The binder covered a surface of the target made up of β-strands, two helical segments and nearby loops. The target was a zinc- or iron-chelating domain-containing protein from Pseudomonadota, possibly a single domain of it, and the binder was a 64-residue miniprotein. All structures and binding effects described here were computed, and none was measured.

Target sequence: MGKKRNKPMERVCDGCTACCDGWVRITIDGQEAWPGHPCPHSTGSGCAIYENRPDDPCRQFWCGWMLPNSPLPDWIKPDEAKVMVLFAKLTWQSLPVDVALPVGKRIPPRALNWLKAFAEREMRPLIWAECIEENGELQKEQLLYAWGPPAFQQAVQQWQAEGRKLW

Starting binder sequence: MKEDWYEVNVYFPIKKGGRRYLIITLKMRNGKKRKVEYDLSGKKLTADDYIELVKKAMEEFEEE

The predicted pose of the binder on its target:
Amino acid sequence: MGKKRNKPMERVCDGCTACCDGWVRITIDGQEAWPGHPCPHSTGSGCAIYENRPDDPCRQFWCGWMLPNSPLPDWIKPDEAKVMVLFAKLTWQSLPVDVALPVGKRIPPRALNWLKAFAEREMRPLIWAECIEENGELQKEQLLYAWGPPAFQQAVQQWQAEGRKLW
Amino acid sequence: MKEDWYEVNVYFPIKKGGRRYLIITLKMRNGKKRKVEYDLSGKKLTADDYIELVKKAMEEFEEE
Repeated sequence: MGKKRNKPMERVCDGCTACCDGWVRITIDGQEAWPGHPCPHSTGSGCAIYENRPDDPCRQFWCGWMLPNSPLPDWIKPDEAKVMVLFAKLTWQSLPVDVALPVGKRIPPRALNWLKAFAEREMRPLIWAECIEENGELQKEQLLYAWGPPAFQQAVQQWQAEGRKLW
Repeated sequence: MKEDWYEVNVYFPIKKGGRRYLIITLKMRNGKKRKVEYDLSGKKLTADDYIELVKKAMEEFEEE
């Protein structure tokens, strides 16, 4: 747990397991994790191999909240706000495009509204996902939403048509 | 000139009563919204076809 000082606050993953639980799709030792299908090493409260995590993807991954000088407020921590933000996953017309993934079925309205306002204020078009649930089970396929001007919406449709992985 | 921003979702429901649909939802900041459904049963669309359908839905939405 970090301590606040005169320098920018340095964040730590104090109990957050969102990436290990598959809320961002990752592959560990050839095994894929996605929503509802956590990493084999996830205990539900931590990582069974934490001290021996692979560099890729685990040690190299930083969600947007964890980034140095992250513009996200403290309350948008993934396990608390139920959203994980990935900054600049795409580029459109020299603008960064951010991706927001739910930690759960969907992003809660408070966090989503904040992110949409942030996207407009900073001119960072936003893409986010919503999980599809069938018979109590989250599906690997997710709904995609895009927030941006009309030309951005056309670009998103082109990317989907090309089969481009957006996160 | 400042352009309005849109929230857009495009997805292919697997099936509704034995038919396949492309569903496009559009929403503006002011709360104006529209849902457009295209029956695609028995059709094969190219990537350009999907892009054109979304473009048309947006144009019609702006004309409201």

Mutations refer to the binder, and residues numbered above 100 belong to the target. The starting design could not be placed reliably on the target.

The first design carried p.Val8Met, in the binder's first strand, and predicted affinity increased greatly. The binder now took up a defined position, with the backbone of Met8 hydrogen-bonded to that of target Ala146 and its side chain against Gln153 and Gln157. Valine has the same backbone groups, so the gain probably came from the longer, flexible methionine reaching the target helix while the strands paired. This became the best design so far.

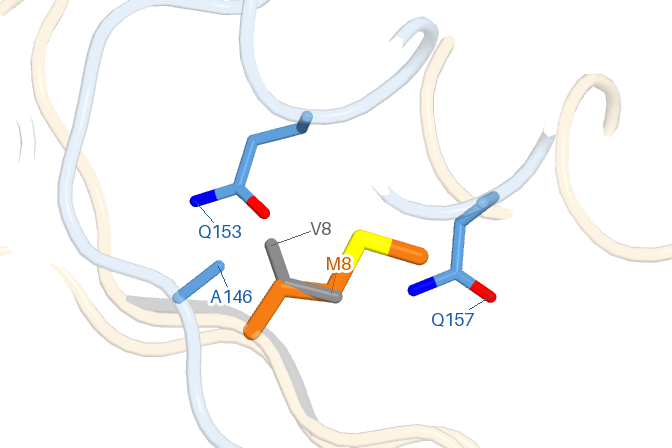
Close-up of p.Val8Met with target Ala146, Gln153 and Gln157, showing the old side chain in gray, the new one in orange and target residues in blue. Only one of the repeated predictions is pictured each time, with dashes for its possible hydrogen bonds; a bond that most other predictions lack is treated as absent in the text.

Combining p.Lys2Asn with p.Tyr6Lys sharply decreased predicted affinity, and no reliable binding position remained. Lys2, in a loop, had only grazed target Glu120 and Met123. Strand residue Tyr6 had paired its backbone with Gly148, hydrogen-bonded through its backbone to Gln153, and rested against Pro150 and Gln153. Replacing that ring with a charged chain was the likelier cause, although it was not tested alone. Neither mutation was kept.

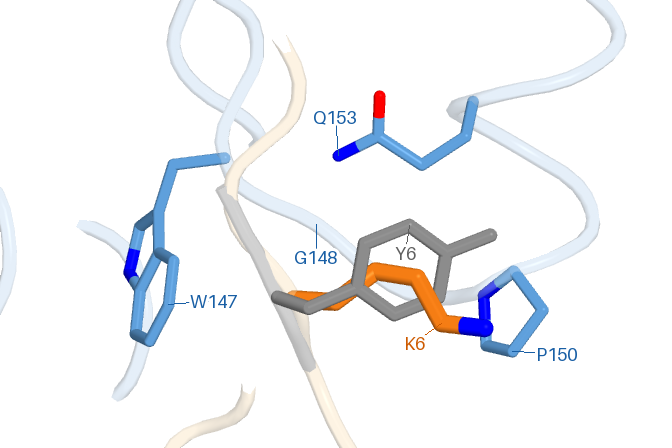
Close-up of p.Tyr6Lys with target Trp147, Gly148, Pro150 and Gln153.

The pair p.Glu7Asp and p.Val54Leu was expected to hurt binding severely and was discarded. Strand residue Glu7 had formed a salt bridge with target Lys116 while lying against Trp128, Tyr145 and Trp147, and Val54, in the binder's helix, had touched Gln157. The variant had no dependable placement. The shorter aspartate may have failed to reach the lysine, or the larger leucine may have crowded the interface.

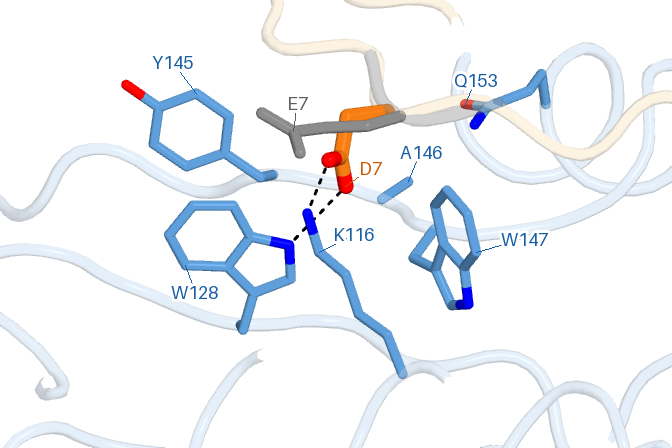
Close-up of p.Glu7Asp with target residues including Lys116, Trp128, Tyr145 and Trp147.

With p.Val54Gln alone, predicted affinity decreased. Glutamine still touched target Gln157, but binder Tyr50 lost its hydrogen bond to Gln157 and its contact with Ala161, and Ile51 lost contact with Gln157. A longer side chain apparently disturbed the fit between the two helices, and valine was retained.

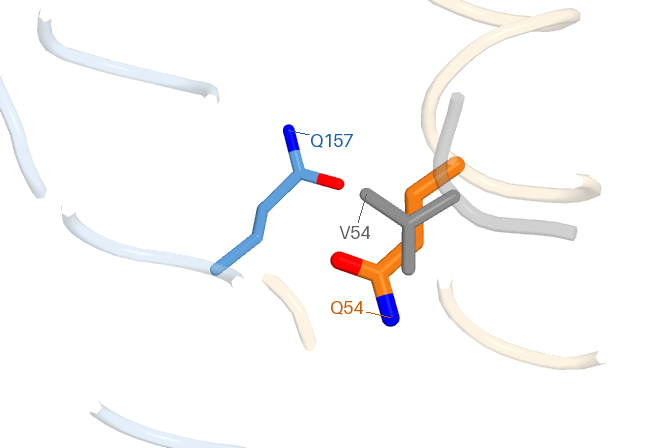
Close-up of p.Val54Gln with target Gln157.

Introducing p.Tyr6Phe and p.Met58Gln left predicted affinity about the same. Phe6 reproduced the tyrosine's interactions with target Gly148, Pro150 and Gln153, suggesting that the hydroxyl was dispensable. In the helix, Gln58 exchanged methionine's contacts with Gln153 and Gln154 for a hydrogen bond to the Pro150 backbone. The best design so far was unchanged.

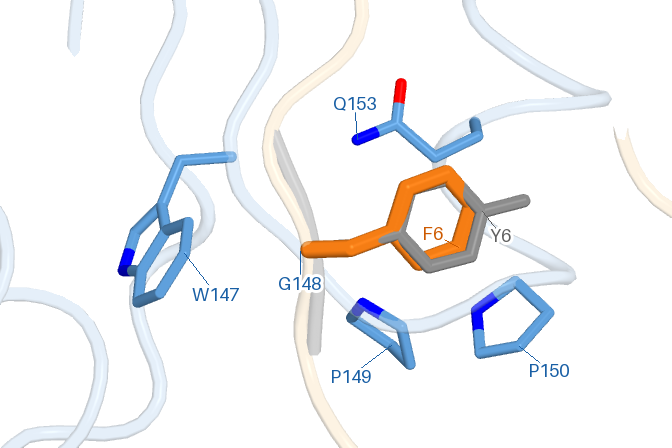
Close-up of p.Tyr6Phe with target Trp147, Gly148, Pro149, Pro150 and Gln153.

Three strand mutations, p.Tyr6Glu, p.Met8Glu and p.Val10Pro, together caused a large decrease in predicted affinity and left the binding position uncertain. The original residues had paired with target Gly148 and Ala146 and covered Pro150, Gln153 and Gln157. Glutamates would bring charge into this close-fitting patch, and proline, which lacks a backbone NH, can disrupt a strand. Their effects could not be separated, and all were dropped.

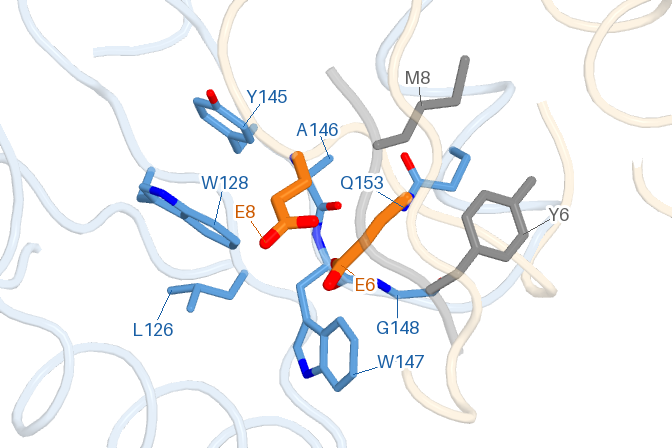
Close-up of p.Met8Glu and p.Tyr6Glu, with the variant laid onto the earlier design's pose, beside target residues including Ala146, Trp147, Gly148 and Gln153.

Near the end of the binder's helix, p.Glu62Trp was expected neither to help nor to hurt. Tryptophan touched target Pro150 as glutamate had, while binder Met58 gained contact with Pro150 and lost it with Gln153. The large ring seemed to add little at this edge of the interface and was not adopted.

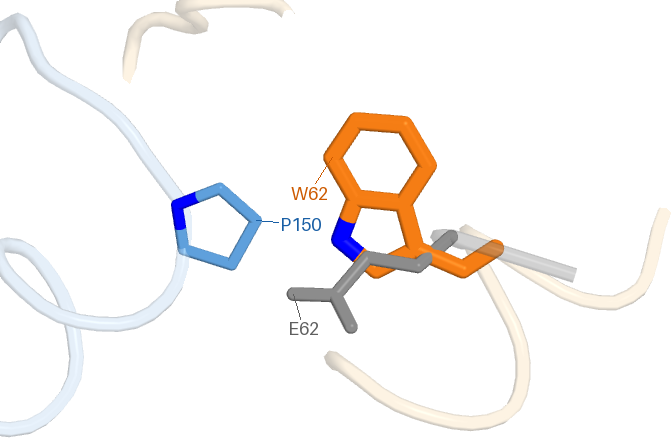
Close-up of p.Glu62Trp with target Pro150.

When p.Tyr6Phe was paired with p.Ile51Leu, predicted affinity increased. Phe6 again preserved the tyrosine's contacts. In the helix, Leu51 kept isoleucine's contacts with target Gln157 and Ala161 and also reached Gln158. Leucine branches farther from the backbone and may have fitted the target helix better, though no design isolated it. Both mutations were carried forward.

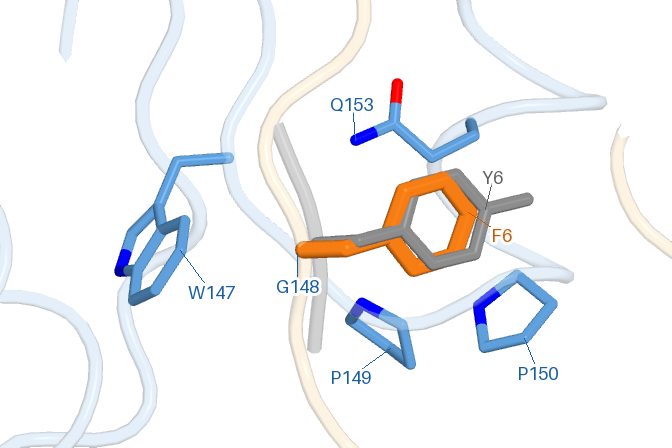
Close-up of p.Tyr6Phe beside target Trp147, Gly148, Pro149, Pro150 and Gln153.

A design with p.Glu3Arg and p.Val54Glu was expected to hurt binding greatly. Loop residue 3 touched target Pro150 before and after, while Glu54 pressed on Gln157, which valine had only brushed in the best design so far. Binder Tyr50 lost its hydrogen bond to Gln157, Val10 shifted from Gln157 to Leu144 and Tyr145, and a backbone bond from Val10 to Leu144 replaced the hydrogen bond from Asn9. The Tyr50 loss echoed p.Val54Gln and pointed to position 54, without excluding a role for Arg3. The pair was rejected.

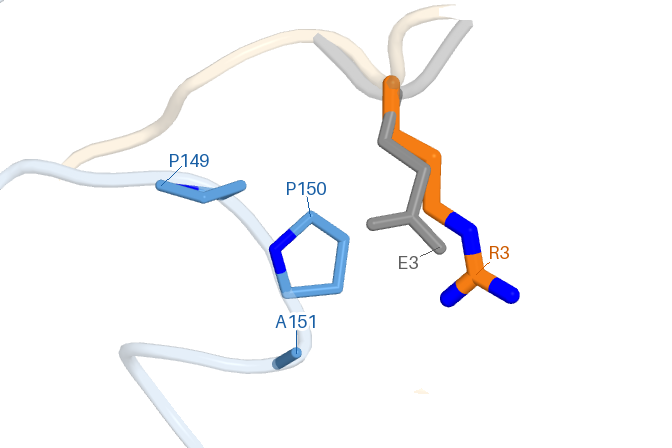
Close-up of p.Glu3Arg with target Pro149, Pro150 and Ala151.

Predicted affinity decreased with p.Leu51Arg. Arginine touched and hydrogen-bonded to target Gln158 but gave up leucine's contacts with Gln157 and Ala161, while binder Met58 gained contact with Pro150. The new hydrogen bond apparently did not repay the lost nonpolar fit, so leucine stayed.

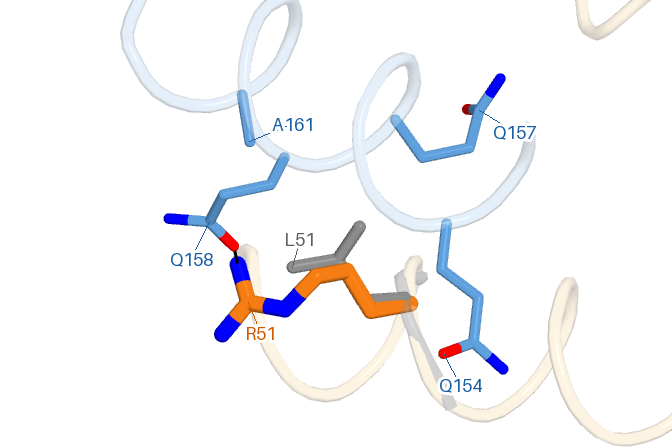
Close-up of p.Leu51Arg with target Gln154, Gln157, Gln158 and Ala161.

The helix mutation p.Asp48Glu made no appreciable difference to predicted affinity. Neither side chain made lasting contact with the target, and the charge was conserved. The best design so far remained in place.

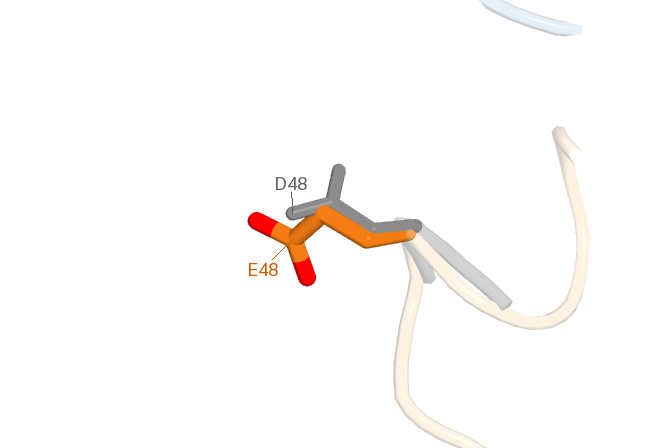
Close-up of p.Asp48Glu, with no target residue near enough to be drawn.

Together, p.Tyr11Arg, p.Pro13Val and p.Asp48Glu were expected to help. Strand residue 11 touched target Leu143 as either tyrosine or arginine, positions 13 and 48 made no persistent target contact, and binder Tyr50 lost contact with Ala161. These contacts did not explain the gain. Since p.Asp48Glu alone had been neutral, the strand mutations were the likelier source, perhaps because valine suits a strand better than proline. All three were carried forward.

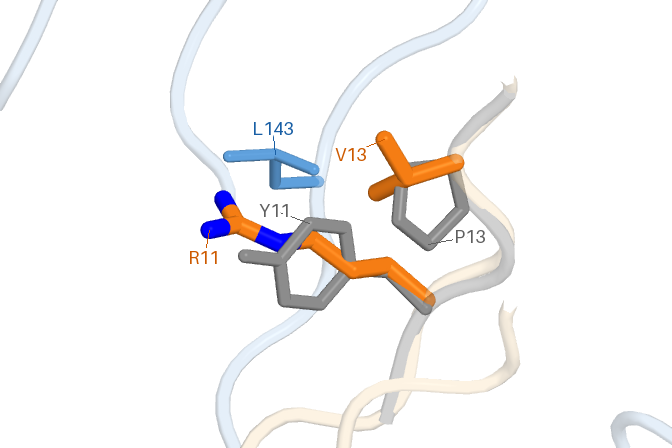
Close-up of p.Tyr11Arg and p.Pro13Val with target Leu143.

Predicted affinity held about level with p.Asn9Met, p.Arg29Lys and p.Glu62Leu. In the strand, Met9 stayed against target Tyr145 but lacked asparagine's hydrogen bond to the Leu144 backbone. Loop residue Lys29 preserved the salt bridge with Glu120 and also touched Trp147, and Leu62 maintained contact with Pro150. Small gains and losses may have cancelled, and the set was not kept.

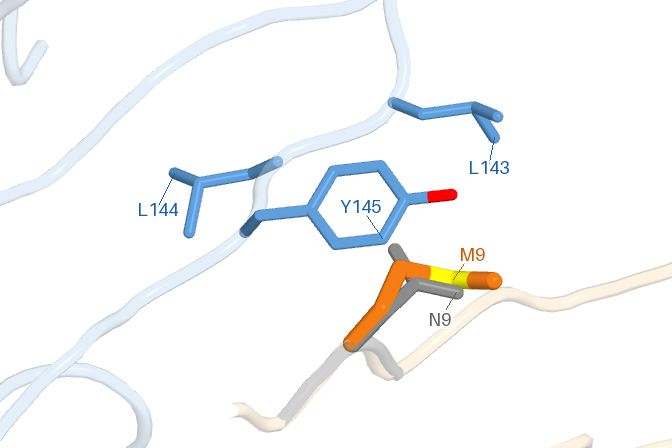
Close-up of p.Asn9Met with target Leu143, Leu144 and Tyr145.

On its own, p.Asn9Glu was expected to hurt. Glutamate remained against target Tyr145 without the hydrogen bond to Leu144, while binder Leu51 lost contact with Ala161 and gained a backbone hydrogen bond to Gln154. The Met9 design had also lacked the Leu144 bond, so a negative charge near the target's backbone carbonyls was a more plausible cause. Asparagine was retained.

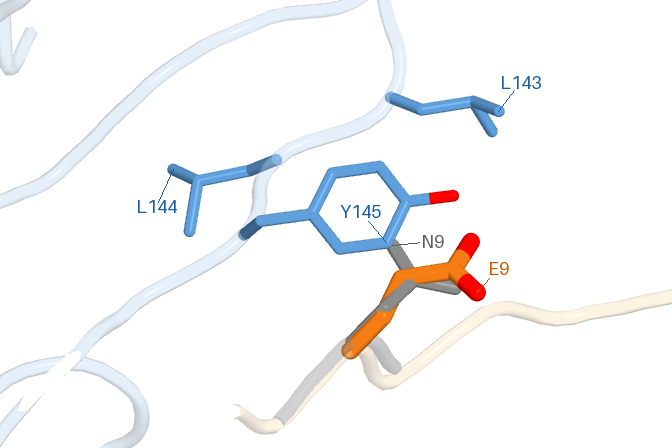
Close-up of p.Asn9Glu with target Leu143, Leu144 and Tyr145.

The strand mutations p.Asn9Thr and p.Arg11Leu left predicted affinity essentially unchanged. Thr9 kept contact with target Tyr145, lost the Leu144 bond and hydrogen-bonded through its backbone to Gln157, while residue 11 moved from Leu143 to Gln160. Binder Val10 now paired with Leu144 and lay against it and Tyr145. Met8 and Val10 both left Gln157, and Glu62 left Pro150. The strand seemed to have found a comparable alternative arrangement, which was not adopted.

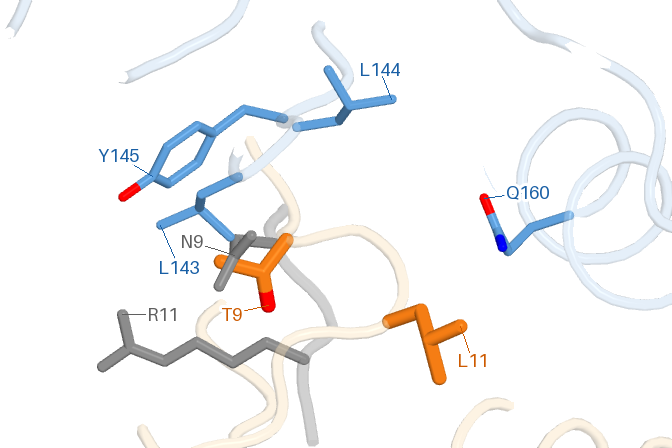
Close-up of p.Asn9Thr and p.Arg11Leu with target Leu143, Leu144, Tyr145 and Gln160.

With p.Val10Ile, predicted affinity decreased. Both strand residues touched target Gln157, so the contacts offered no explanation, although the extra methylene may have crowded the site. Valine was kept.

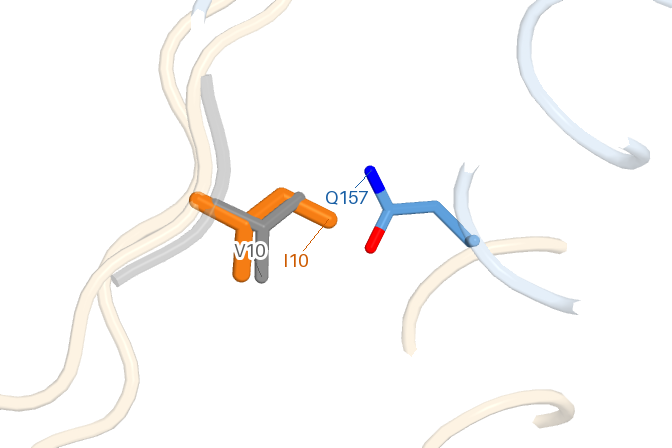
Close-up of p.Val10Ile with target Gln157.

The best design overall carried p.Tyr6Phe, p.Val8Met, p.Tyr11Arg, p.Pro13Val, p.Asp48Glu and p.Ile51Leu. Its predicted affinity was far higher than that of the starting design, and its interface was modelled with confidence.

Final binder sequence: MKEDWFEMNVRFVIKKGGRRYLIITLKMRNGKKRKVEYDLSGKKLTAEDYLELVKKAMEEFEEE

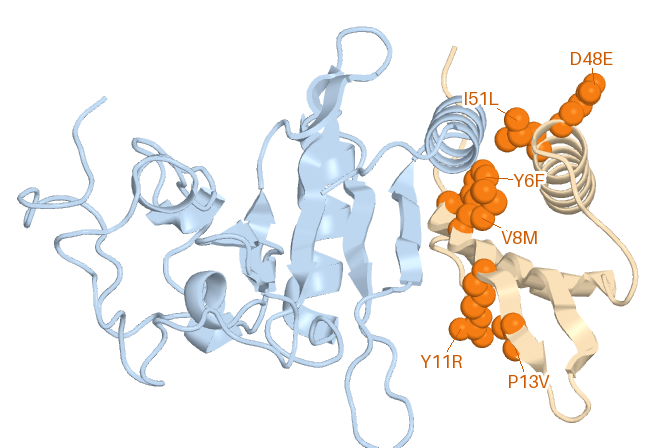
The whole final complex, with the target in pale blue, the binder in pale orange and side chains that differ from the start as orange spheres.

Overall, the predictions favored a binder strand paired with the target backbone at Ala146 and Gly148, alongside a helix covering Gln153 to Ala161. On the binder, they favored an aromatic ring at position 6 against target Pro150 and Gln153, methionine at 8 reaching Gln153 and Gln157, leucine at 51 spanning Gln157, Gln158 and Ala161, and compact valines at 10 and 54. The best design also had Tyr50 hydrogen-bonded to target Gln157, salt bridges from Glu7 to Lys116 and from Arg29 to Glu120, and Trp5, never varied, nestled among residues including Met123, Pro125 and Trp147. Binder positions 48 and 62 appeared tolerant, as did 9 for the uncharged residues tried. The predictions argued against larger side chains at 10 and 54, glutamate at 9 and arginine at 51. Less certainly, because these came only in combinations, they also disfavored charge at 6 or 8, a shorter acid at 7 and proline within the pairing strand.